Side-chain chemistry of a minibinder against Immunity protein 10

How does a small protein grip a surface crowded with carboxylates? The site on Immunity protein 10 from Bacteroidota mixes aspartates and glutamates with aromatic and aliphatic side chains, spread across strands and loops. A binder must cover the nonpolar patches while compensating any charged group that it strips of water. All structures and effects on binding described here come from computation, and none has been measured.

The target sequence is: MYKVAFKAKFAYASKEEDEEYFMVGLSEDEFDYEKYILFQKSYDKEESEDIFIECNGDQCINCCTHISISNTTMILHIEESEISIDIEHVILPENFINYLMQIFGDILQVKD

The starting binder, 63 residues long, is: MLTREERIARALARMRAIQARPSRLGRKPSAAYFYRADDPNGELTREGRRRLRFFLRFFARER

The binder presents two helices and a long intervening loop, and its arginine-rich second helix faces the target's acidic stretch from E16 to E20. Mutations always refer to the binder. Each variant is compared with its parent, the best design up to that point.

With R61P in the C-terminal tail, the binder is predicted to bind about as well as the parent. The arginine rests against target F31, whereas proline finds no lasting partner. That peripheral contact appears dispensable, and the parent is retained.

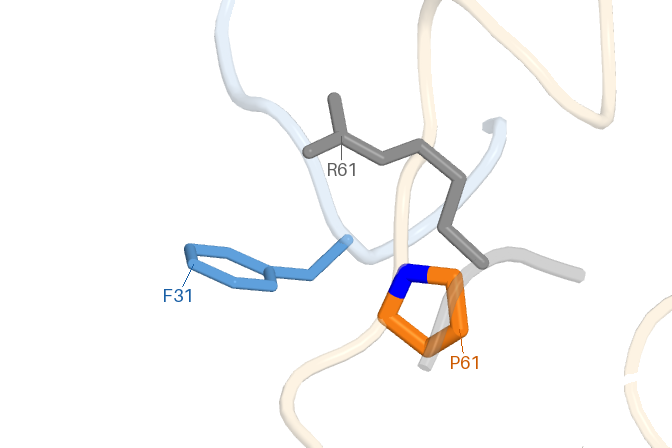
R61P beside target F31, with the old side chain in gray, the new one in orange and target residues in blue. Only one of the repeated predictions is pictured each time, with dashes for its possible hydrogen bonds; the discussion ignores those that don't recur across predictions.

The P29A variant, altered in the long loop, is no different from the parent in modelled binding. Proline lies against target F52, Q59 and I61, while alanine reaches only I61. The ring's extra coverage seems to add little, and the parent stands.

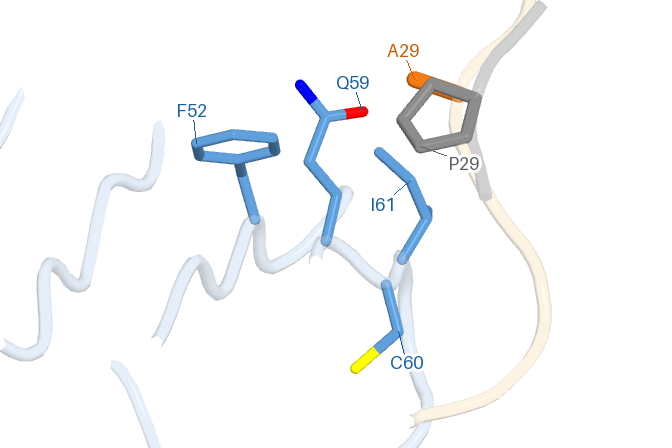
P29A with target F52, Q59, C60 and I61.

For F54V, in the second helix, computed binding stays level. Phenylalanine nestles among target M23, Y33, Y36 and L38; valine touches Y21 instead, and binder R51 gains a hydrogen bond to target Q40. Despite its many neighbors, the ring is apparently not essential. The mutation is not adopted.

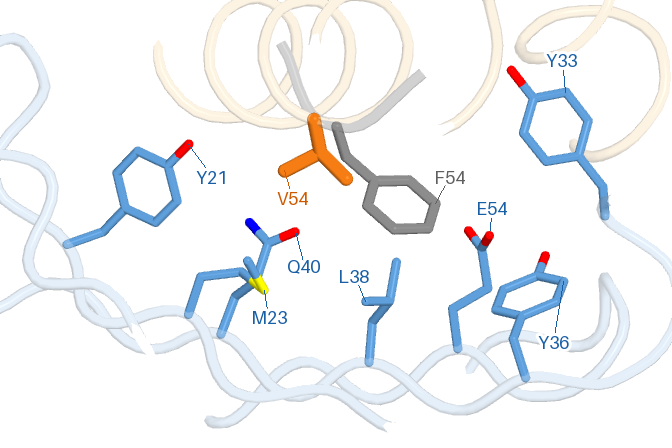
F54V among target Y21, M23, Y33, Y36 and L38.

The R27N variant, changed in the long loop, outperforms the parent in predicted binding. Both residues pair their backbone with that of target I61. Asparagine gives up arginine's salt bridge to target E79 but adds a hydrogen bond to the I61 main chain. A short amide may secure this backbone pairing better than a long, flexible cation can. This variant becomes the parent.

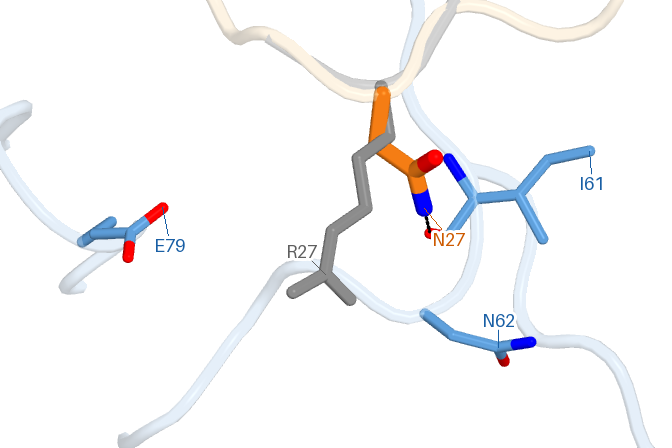
R27N near target I61, N62 and E79.

With R36E in the long loop, the binder is expected to bind much as before. Neither residue makes a persistent contact with the target, which probably explains why a charge reversal is tolerated even against an acidic partner. R36 stays.

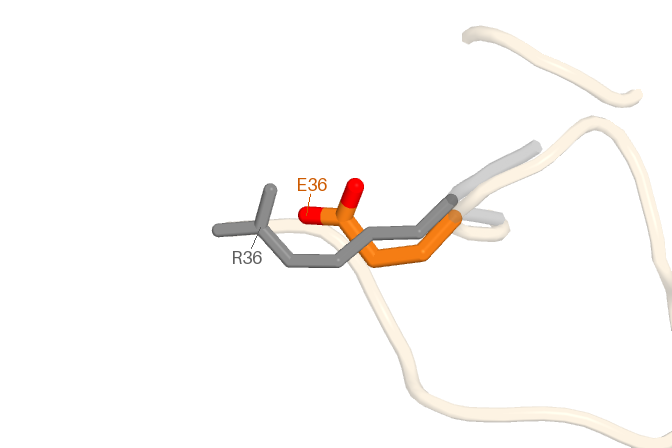
R36E, with no target residue close enough to be drawn.

The R49L variant, altered in the second helix, is a weaker predicted binder than the parent. Arginine forms a salt bridge with target E19, and leucine engages nothing. Binder R53 picks up E19 but releases target D18. Replacing a cation with a hydrocarbon beside this acidic cluster plausibly accounts for the loss, and R49 is kept.

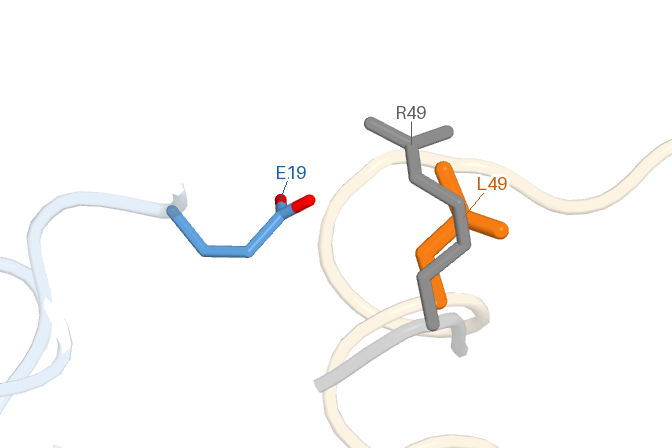
R49L beside target E19.

For F59K, just past the second helix, computed binding goes up. Phenylalanine leans on target Y33. Lysine instead lies along target E30 and F31, making both a salt bridge and a backbone-to-backbone hydrogen bond with E30, while binder F58 moves toward target E30 and D32. Lysine probably suits this acidic loop because its methylenes can pack while its amine pairs with a carboxylate. The mutation is carried forward.

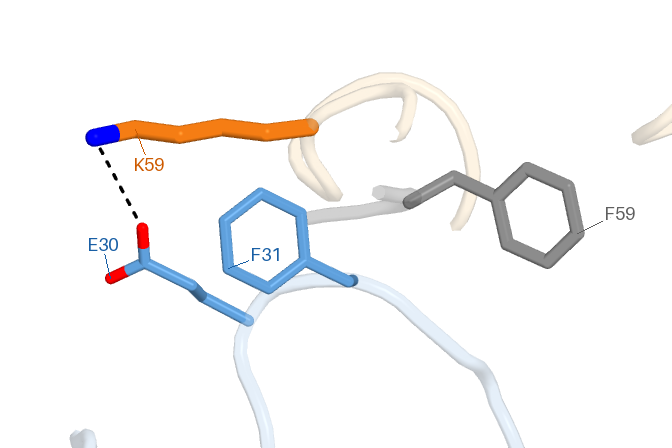
F59K with target E30 and F31, the old binder superimposed on the new pose.

The A37G/E47A/F55Q/A60P variant surpasses the parent in modelled binding. In the second helix, E47A removes a carboxylate that sits near the target's own E47, and F55Q keeps contact with target Y33 while leaving Y36. Loop position 37 stays clear of the target, and tail position 60 only grazes target F31 before and after. Relief of charge repulsion is an attractive explanation, as is stiffening of the tail by proline, but no mutation can be credited individually. All four enter the parent.

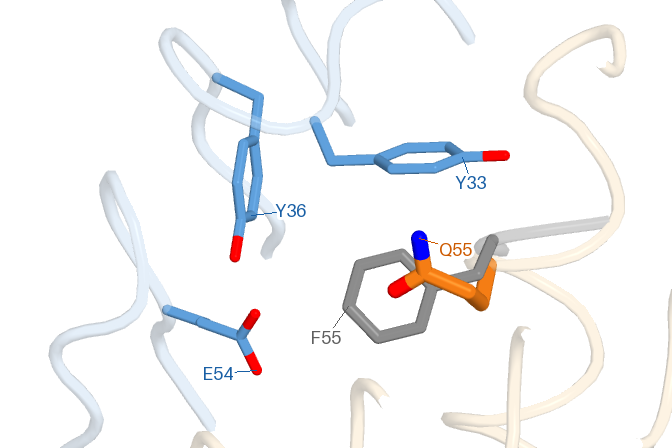
F55Q with target Y33, Y36 and E54.

With F34Y in the long loop, the binder is predicted to bind far worse. Tyrosine preserves phenylalanine's packing against target F52 and Q59 and even adds a hydrogen bond to Q59, but binder P29 loses contact with F52. The hydroxyl may disturb a snug cluster or be costly to desolvate, although the contacts hardly explain so large a drop. F34 is retained.

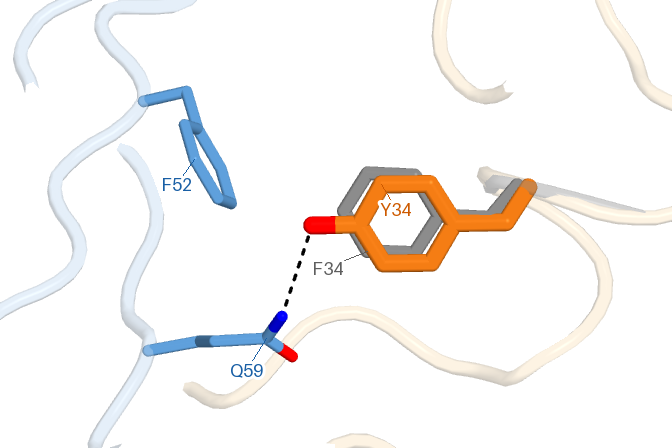
F34Y against target F52 and Q59.

The F54A variant is about equal to the parent in predicted strength. Of the ring's target partners M23, Y36 and L38, alanine keeps only L38. New contacts elsewhere, including a hydrogen bond from binder R14 to target Y36, may compensate. As with valine, bulk at this helical position seems optional, and the parent is unchanged.

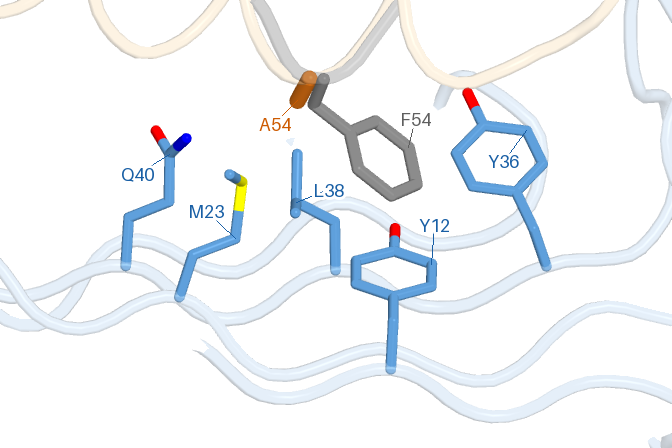
F54A among target Y12, M23, Y36, L38 and Q40.

For P60L, in the tail, modelled binding goes down. Proline merely brushes target F31 and leucine has no stable contact, but binder F58 also slips off target S27 and E30. Proline may therefore act indirectly, its restricted backbone holding neighboring residues against the target loop. P60 stays.

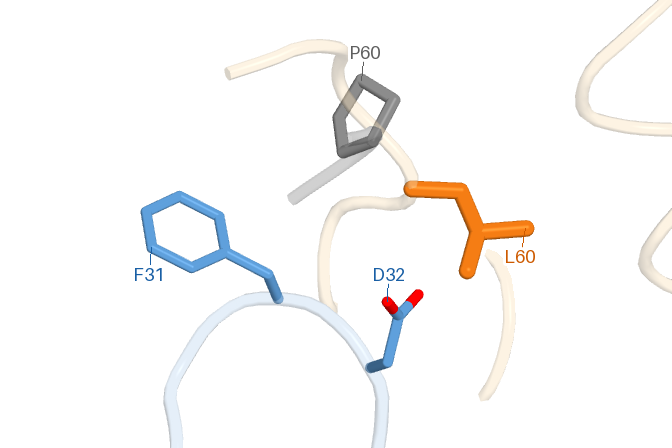
P60L near target F31 and D32.

The L25F/P29G/F34M/R57S variant falls short of the parent in computed binding. In the long loop, F25 extends leucine's contacts with target Y2, D58, C60 and I78 to C55, S81 and I83. However, G29 gives up nearly all of proline's packing, and M34 keeps target F52 but loses Q59. In the second helix, S57 trades a salt bridge with target E16 and contact with M23 for a hydrogen bond to Y33. A looser loop and a lost charge could both contribute, but their effects cannot be separated, and the set is discarded.

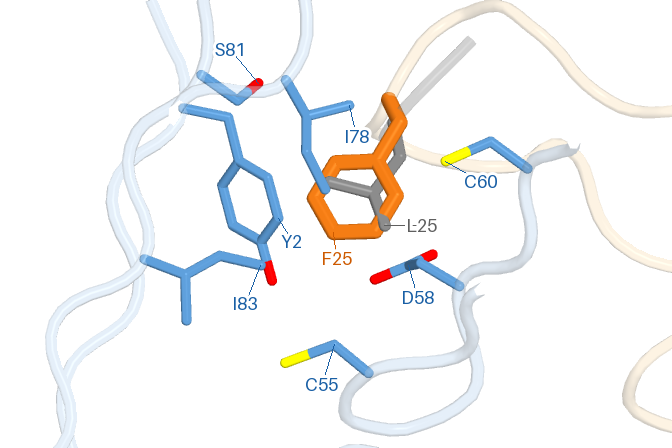
L25F with target Y2, C55, D58, C60, I78, S81 and I83.

With R49K in the second helix, the binder is expected to match the parent. Like leucine, lysine fails to keep the salt bridge with target E19, yet here there is no evident penalty. The comparison suggests that a charged, water-compatible side chain near the acidic cluster matters more than that particular ion pair. The parent is retained.

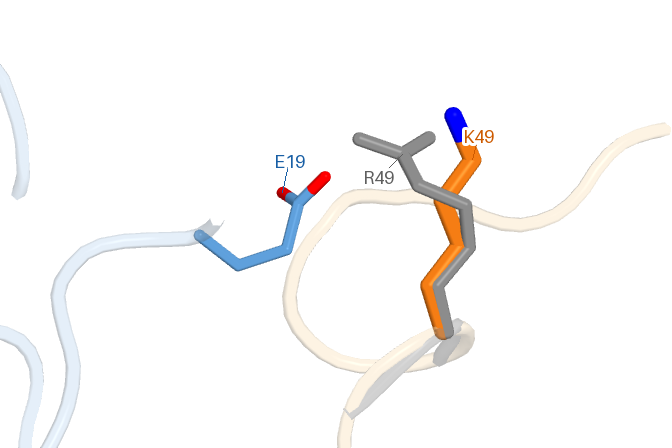
R49K beside target E19.

The Q55W variant, altered in the second helix, is a weaker binder than the parent in the model. Glutamine touches target Y33, while tryptophan packs against both Y33 and Y36 and adds a hydrogen bond to Y33 involving the backbone. Meanwhile, binder F58 loses target Y36, and binder F34 and R51 also shed packing contacts. The indole may gain its place by displacing its neighbors, and Q55 is kept.

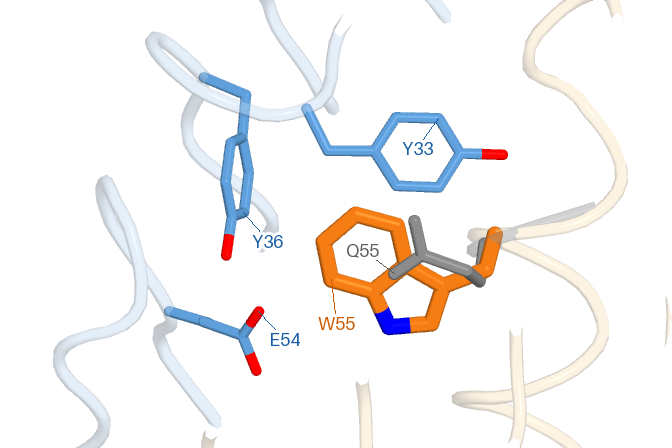
Q55W with target Y33, Y36 and E54.

For R14H/R21W/R49L/R51K, predicted binding drops sharply. In the first helix, H14 replaces a hydrogen bond to the target Y33 backbone with simple packing. In the long loop, W21 loses arginine's glancing contact with target N56 and G57. In the second helix, L49 again forfeits target E19, while K51 preserves the salt bridge to target E54 and adds a hydrogen bond to Y33. R49L was already unfavorable alone, and further loss of positive charge may compound it, but the individual shares are unknown. None is adopted.

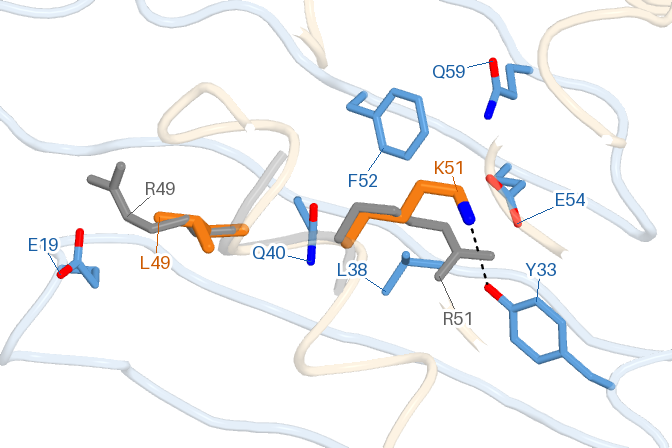
R51K and R49L with nearby target residues, including E19, Y33 and E54.

The L25V/R46I/F54M/R61A variant trails the parent by a wide margin in computed binding. In the second helix, R46 forms salt bridges with target E19, E20, D44 and E47 and hydrogen bonds to the D18 and E19 backbone; isoleucine merely touches target E47. V25 exchanges target I78 for S81, M54 loses target Y36, and A61 only skims the loop around target F31. Since positions 54 and 61 tolerated earlier changes, dismantling the R46 network is the likeliest cause, though it is not isolated and L25V may contribute. The parent stands.

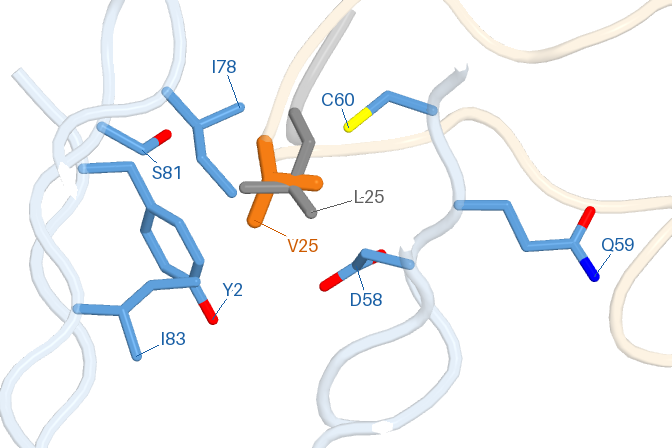
L25V with target Y2, D58, C60, I78, S81 and I83.

The best design overall carries R27N/A37G/E47A/F55Q/F59K/A60P. It has a confidently modelled interface and is predicted to bind far better than the starting binder.

Its sequence is: MLTREERIARALARMRAIQARPSRLGNKPSAAYFYRGDDPNGELTRAGRRRLRFQLRFKPRER

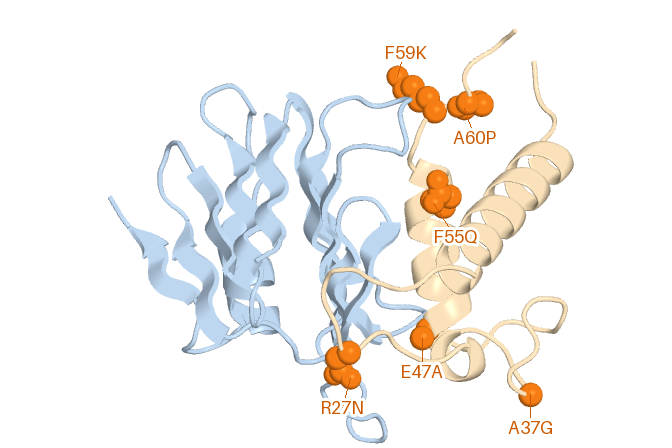
The final complex, with the target in pale blue, the binder in pale orange and side chains that differ from the start as orange spheres.

The predictions favor a binder that meets this target's carboxylates with cations: arginine or lysine at 49, and lysine at 59 against target E30. Binder R46, R50, R51, R53 and R57 carry much of the remaining charge pairing, although none was varied alone. Along the long loop, the models favor asparagine at 27 to bond with the target I61 backbone and phenylalanine at 34 against target F52, with L25 covering the patch around target Y2 and I78. Proline at 60 is preferred to leucine, probably for its shape.

Positions 29, 36, 54 and 61 accept the single mutations tried with little predicted change. The models argue against a hydroxyl on ring 34, tryptophan at 55 and hydrophobic replacements facing the acidic cluster, and more tentatively against a carboxylate at 47. Added contacts alone are a poor guide, since they can come at the expense of neighboring ones.